Mutating a nanobody against mono-oxygenase ydhR

Our target was mono-oxygenase ydhR from Alphaproteobacteria: MIIALVQIPRSPKPPAEAAIKGGLASAPIYREVKGLISKHYLNGEAGGGGVYMFDTAENAQAWFNDEWPAWMESRFGTRPTLTIYDCHVVVDNVAGEVRVDGEPAELPA

We started from this nanobody, numbered sequentially along its chain: QVQLVESGGGVVQPGRSLRLSCAASGFLDDNNYVGWYRQAPGKQRELVASILYAAPEKYYADSVKGRFTISRDNSKNTMYLQMNSLKPEDTAVYYCAKFELTEDGRLSIVWGQGTQVTVSS

Predicted structure:
């Protein structure tokens, strides 16, 4: 599992309504991205962005390819930062489980 | 697979106007992300203008604001760049670009072949 943190400098922070409208406008694209498990749209005082969870590093790299910075610049007028993390352990209280590399795991005694 | 063909370039004097066209061989709709880039000799390709999909919002580089206007005609599958008050520093090859997802869900950029714009006194 891979987490990608994307940060987009911007000011001021848009109101929630505008952030929701912007997120819903792009959501159809992300519904079709290969290997994307989830994307959380960020709206903060320090800027916007997204937290992306991918199934594999290969699929994350295929999305965050050489074209990606130009695509983001064309949408936002600035280049974002991108930080990639290995993500081995997920606590998911909605599903009621802990996962290790995407599989349910038992907690230690 | 969409192909893009630019036209409308040429040699003009400073202060004149040109209109570039970018015709797509496939269907474009309001959800496509498209833009114009340019590359001057010895320089890197730079974004000039773009139209944000899902809304008629437009982006312009500071160097062209107030002089250039991007537009599209979805009924003709064509994007335009109106270039007014041209300056010698606008001399470049102009490319249109479309950002799309491939069938396997990967981001790809489709580039046109480019059209030369030369502004000389």
């Amino acid at each position: 599992m891979i987490i990608a943190l994307v940060q987009i400098p911007r000011s001021p922070k848009p109101p929630a309504e505008a952030a929701i409208k912007g997120g819903l406008a792009s959501a159809p694209i992300y519904r079709e991205v290969k290997g994307l498990i989830s994307k959380h749209y960020l709206n903060g005082e320090a800027g916007g962005g997204g937290v992306y969870m991918f199934d594999t590093a290969e699929n994350a790299q295929a999305w965050f390819n050489d074209e990606w910075p130009a695509w983001m610049e064309s949408r936002f007028g600035t280049r974002p930062t991108l930080t990639i993390y290995d993500c081995h352990v997920v606590v998911d209280n909605v599903a009621g489980e802990v996962r290790v590399d995407g599989e349910p795991a038992e907690l230690p005694a | 697979q969409v192909q893009l063909v630019e036209s409308g370039g040429g040699v003009v004097q400073p202060g004149r106007s040109l209109r570039l066209s970018c015709a797509a061989s496939g269907f474009l709709d309001d959800n496509n992300y498209v833009g114009w880039y340019r590359q001057a000799p010895g320089k890197q390709r730079e974004l000039v203008a773009s139209i944000l999909y899902a809304a008629p919002e437009k982006y312009y580089a500071d160097s062209v604001k107030g002089r250039f206007t991007i537009s599209r005609d979805n009924s003709k599958n064509t994007m335009y760049l109106q270039m007014n008050s041209l300056k010698p520093e606008d001399t470049a090859v102009y490319y249109c670009a479309k950002f799309e997802l491939t069938e396997d869900g990967r981001l790809s950029i489709v580039w046109g072949q480019g059209t030369q714009v030369t502004v000389s006194s």

Every structure and binding outcome here was predicted by computation rather than measured.

We began with F99P, and our calculations indicated that it disfavored complex formation. In the binder's CDR3 loop, F99 had rested against the target's helical residues A70, W71 and S74. Proline gave no reliable pose, presumably because it could not cover that surface.

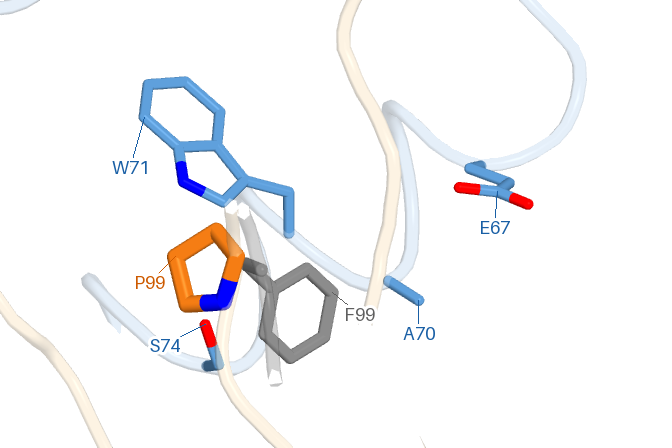
F99P, with the old side chain gray, the new one orange, and target E67, A70, W71 and S74 blue. Dashes in these pictures mark polar contacts in a single prediction; the discussion ignores those that don't recur across predictions.

Next came L101F/R106I/I109H, and predicted binding worsened. In CDR3, L101 had touched target I29, E32 and W63, while R106 had met target A62 and I109 target E67. The variant could not be placed confidently, and the three effects could not be separated.

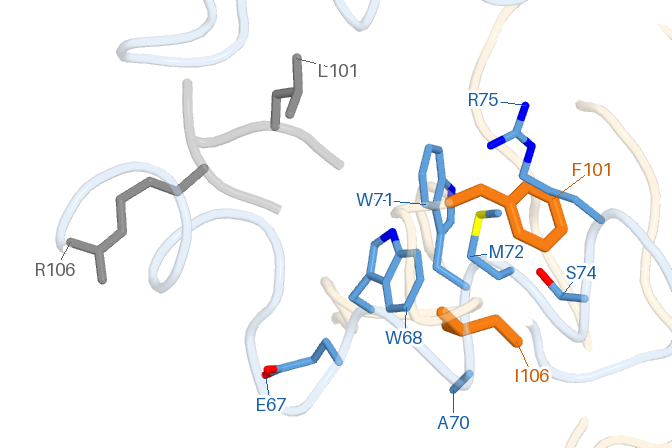
L101F/R106I laid onto the earlier pose, with target E67, W68, W71 and S74.

With F99W, the complex was expected to form less readily. Tryptophan kept an aromatic ring but yielded no dependable pose, so the space beside target A70, W71 and S74 may have been too tight for it.

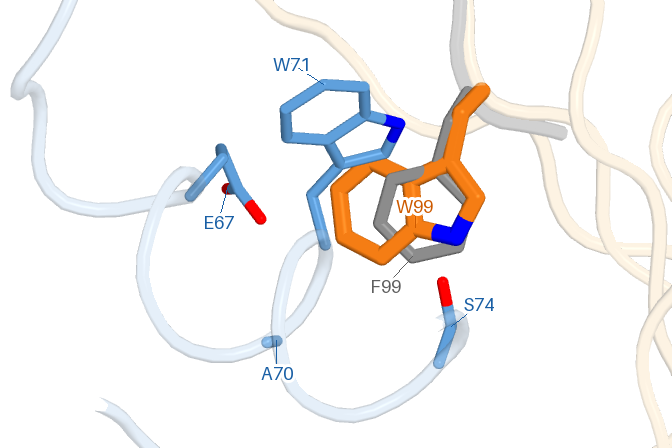
F99W beside target A70, W71 and S74.

The modeled interface for R106I alone was likely worse than that of the best design so far. Arginine had lain against target A62, and a short, branched isoleucine perhaps lacked its reach or charge. No trustworthy pose emerged to check that.

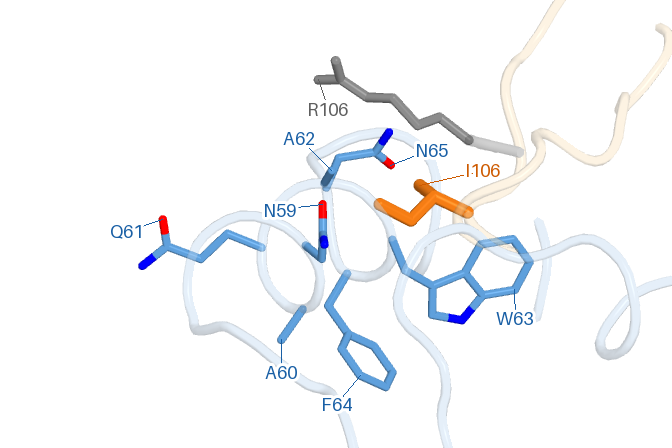
R106I laid onto the earlier pose, near target A62, W63 and N65.

My read on the prediction for S50D was a probable loss in affinity. In CDR2, S50 had hydrogen-bonded to the backbone of target S74. Aspartate left the pose uncertain, plausibly because it put a charge there and could not donate a hydrogen bond as serine could.

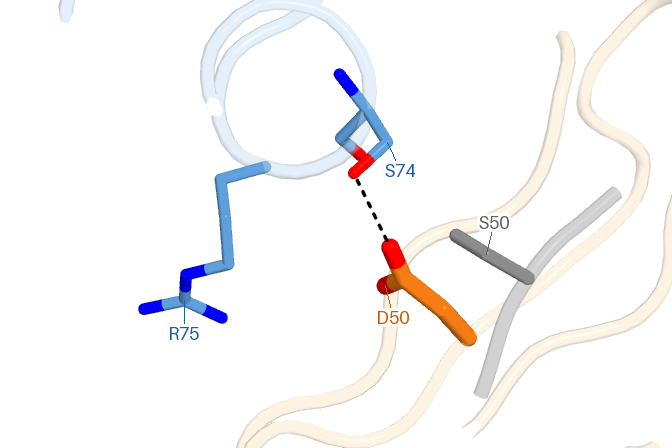
S50D beside target S74 and R75.

Still working from the starting sequence, we calculated that Y33I/L52F favored complex formation. Both old residues had leaned on target R75. Now I33, in CDR1, touched target W71 as well as R75, while F52, in CDR2, reached target A25, S26 and I29. Binder L101 also gained target V33, and binder L107 a backbone hydrogen bond with target A62. Broader nonpolar packing may have helped, though neither mutation was tested alone. Both were carried forward.

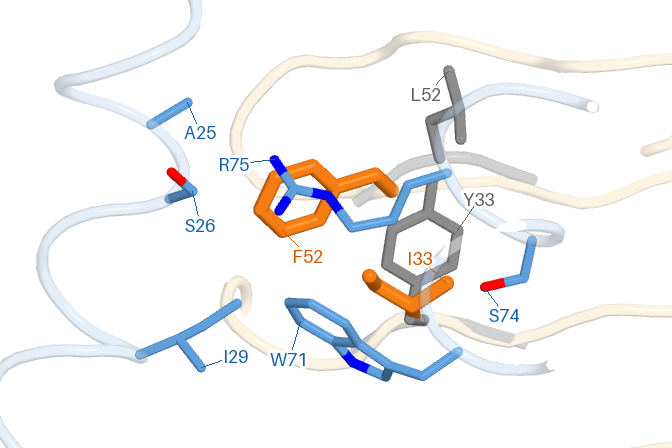
Y33I/L52F with target A25, S26, I29, W71 and R75.

We then came to F99L, for which predicted binding worsened sharply. No convincing pose remained. Leucine was still hydrophobic, so I inferred that target A70, W71 and S74 suited phenylalanine's particular size and flat shape.

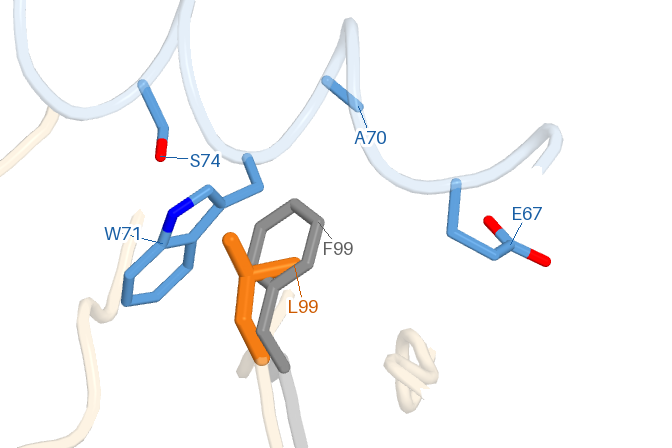
F99L beside target A70, W71 and S74.

When the binder carried F99L/I109T, the complex was predicted to form less readily than with the best design so far. This removed the same ring and changed the residue against target E67. Without a credible pose, threonine's role stayed unclear.

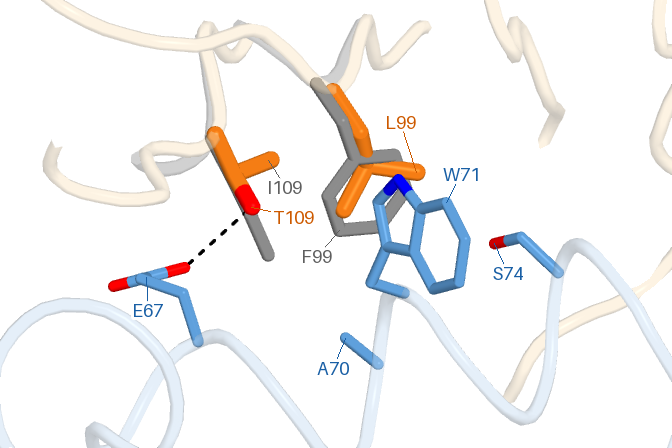
F99L/I109T with target E67, A70, W71 and S74.

For L107P, the computed interface was likely better, and we kept it. Like leucine, this CDR3 proline nestled against target W63, W68 and W71 and hydrogen-bonded through its backbone to target N65. It gave up the bond to target A62 but added packing against N65. Among other shifts, binder E57 gained a salt bridge with target R75. Proline may have stiffened the loop in a shape that fitted the tryptophans.

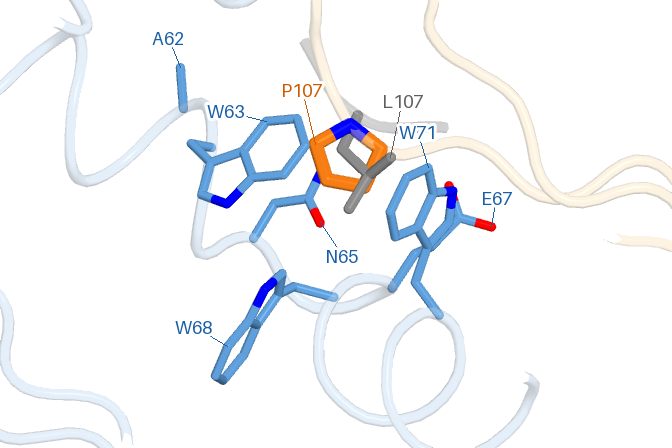
L107P among target W63, N65, W68 and W71.

I read the prediction for R106S as a probable large loss in affinity. Serine traded packing against target A62 for a hydrogen bond to its backbone. Meanwhile, binder F52 lost target A25 and S26, and binder E57 lost its salt bridge. The new bond apparently could not compensate.

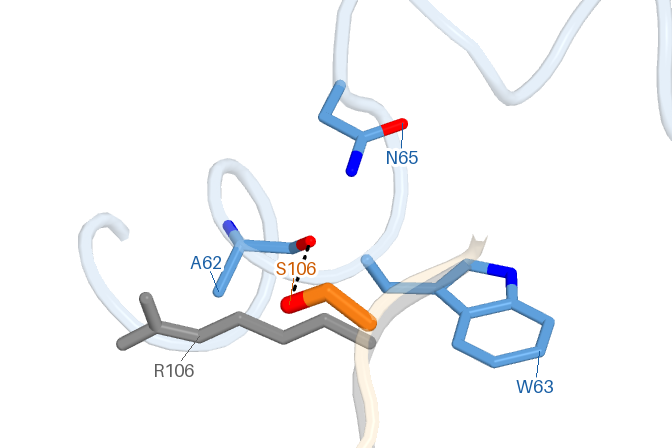
R106S beside target A62, W63 and N65.

Our calculations indicated that I33Q/R106W strongly disfavored complex formation. It put a polar group where isoleucine had met target S74 and R75, and a bulky ring where arginine had met target A62. The pose was unresolved, and either mutation could have been responsible.

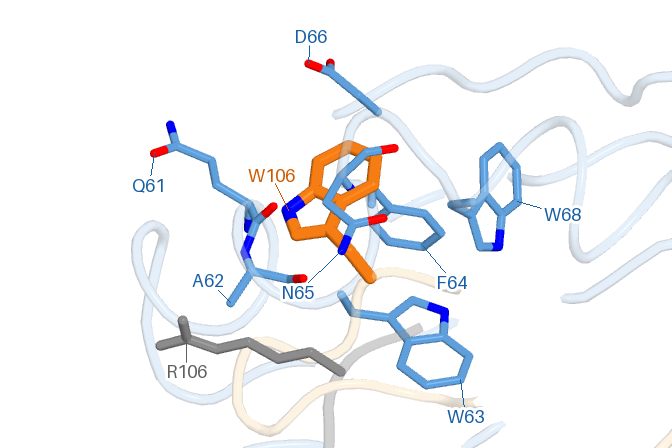
R106W laid onto the earlier pose, near target A62, W63 and N65.

Turning to I109S, we saw predicted binding improve. Isoleucine had pressed against target E67 and bonded to it through the backbone. Serine hydrogen-bonded to that glutamate, and binder P107 now touched it too. A small hydroxyl seemed to suit this acidic neighbor, and S109 stayed.

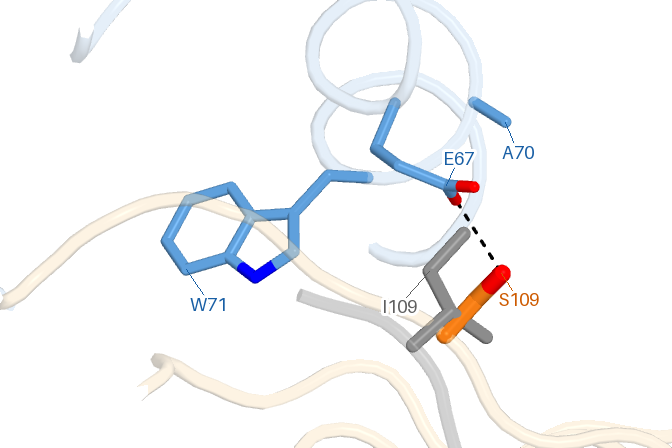
I109S beside target E67, A70 and W71.

With E100G, the complex was expected to form more readily, so it also stayed. This CDR3 position made a backbone hydrogen bond to target W71 both before and after, so the contacts did not explain the gain. Removing a negative charge or freeing the backbone might have helped.

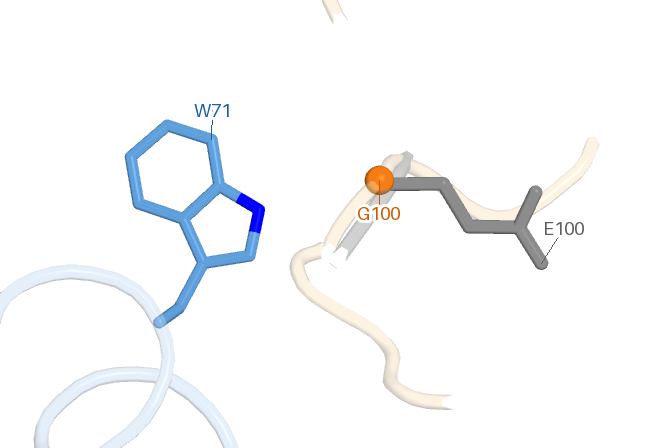
E100G beside target W71.

The modeled interface for V34I was likely worse than that of the best design so far. Neither residue at this CDR1 position held a steady target contact. Binder N31 gained a backbone hydrogen bond to target R75, but binder F52 lost target A25 and S26, and the salt bridge from binder E57 disappeared. The extra bulk may have displaced neighboring loops.

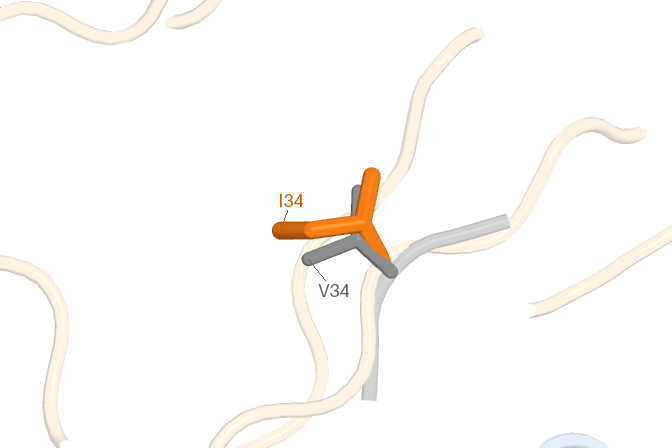
V34I, with no target residue close enough to draw.

My read on L101V/P107L/S108Y was a probable steep drop in predicted affinity. Binder V101 kept target W63 but lost W71, and binder G100 lost its bond to that same W71. Leucine at 107 gave up packing against target N65 and E67, while tyrosine at 108, like serine before it, only grazed the target. Together, the mutations seemed to loosen CDR3's hold.

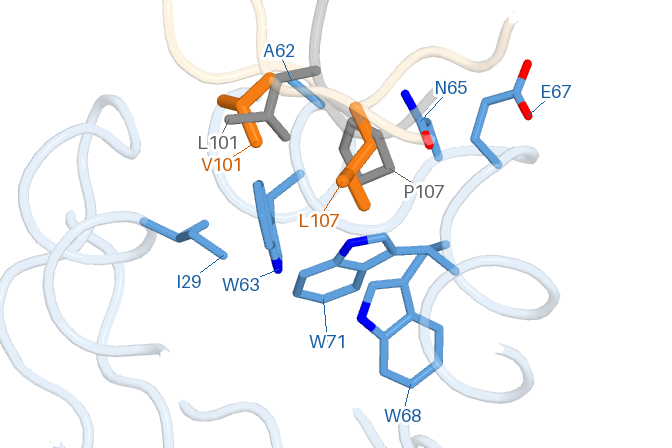
L101V/P107L with target W63, N65, E67, W68 and W71.

By our calculations, P107E/S108R strongly disfavored complex formation. Proline had sat against three target tryptophans, whereas serine had merely brushed target E67 and W71. No reliable pose emerged. Burying a glutamate among those rings could have been costly, though arginine may have contributed.

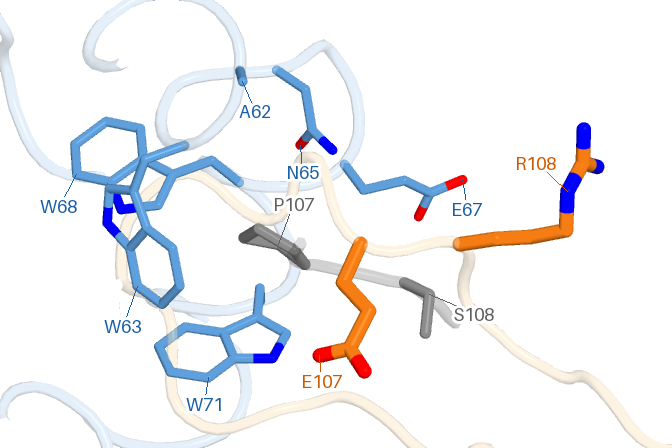
P107E/S108R laid onto the earlier pose, near target W63, E67, W68 and W71.

For A55D/P56G/G105Y, predicted binding improved, and all three were kept. In CDR2, D55 settled against target A25, which alanine had only skimmed, while position 56 still made no steady contact. In CDR3, Y105 reached target E32, whereas glycine had just grazed target W63. Binder E57 switched its salt bridge from target R75 to K21, and binder L101 picked up target I29. Wider coverage probably helped, but no single mutation could be credited.

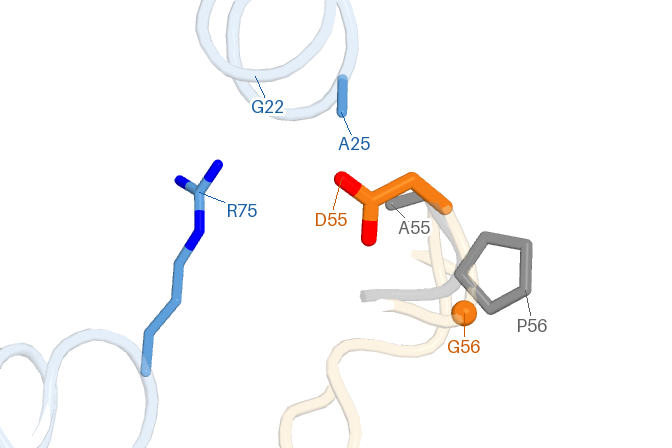
A55D/P56G with target G22, A25 and R75.

The best design overall carried Y33I/L52F/A55D/P56G/E100G/G105Y/L107P/I109S. It had a confidently modeled interface and was predicted to bind far better than the start.

Its sequence was: QVQLVESGGGVVQPGRSLRLSCAASGFLDDNNIVGWYRQAPGKQRELVASIFYADGEKYYADSVKGRFTISRDNSKNTMYLQMNSLKPEDTAVYYCAKFGLTEDYRPSSVWGQGTQVTVSS

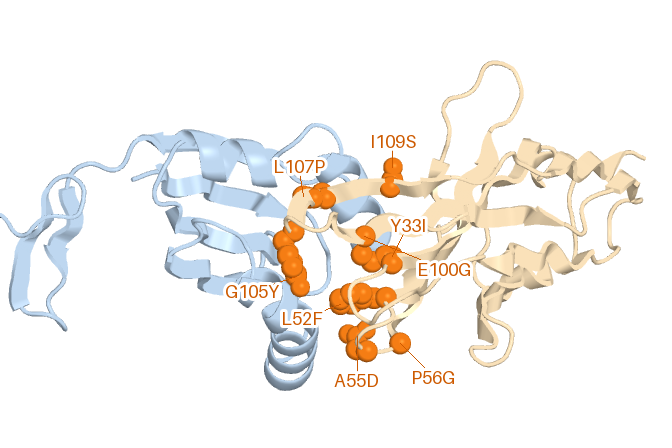
The final complex, with the target pale blue, the binder pale orange and the mutated side chains as orange spheres.

So what did this target want? The predictions favored a closely fitted CDR3, with phenylalanine at 99 against target A70, W71 and S74, leucine at 101 and proline at 107 against the target's tryptophans, and arginine at 106 beside target A62. They also favored glycine at 100 and serines at 50 and 109, the serines hydrogen-bonding to target S74 and E67, respectively. Hydrophobic I33 and F52 in the binder were favored as a pair, and its D55, G56 and Y105 as a group.

The predictions argued against resizing the binder's F99, shortening its R106, putting an acid at 50 or enlarging V34. Glutamate at 107 and glutamine at 33 also looked unpromising, although each was tried only alongside another mutation.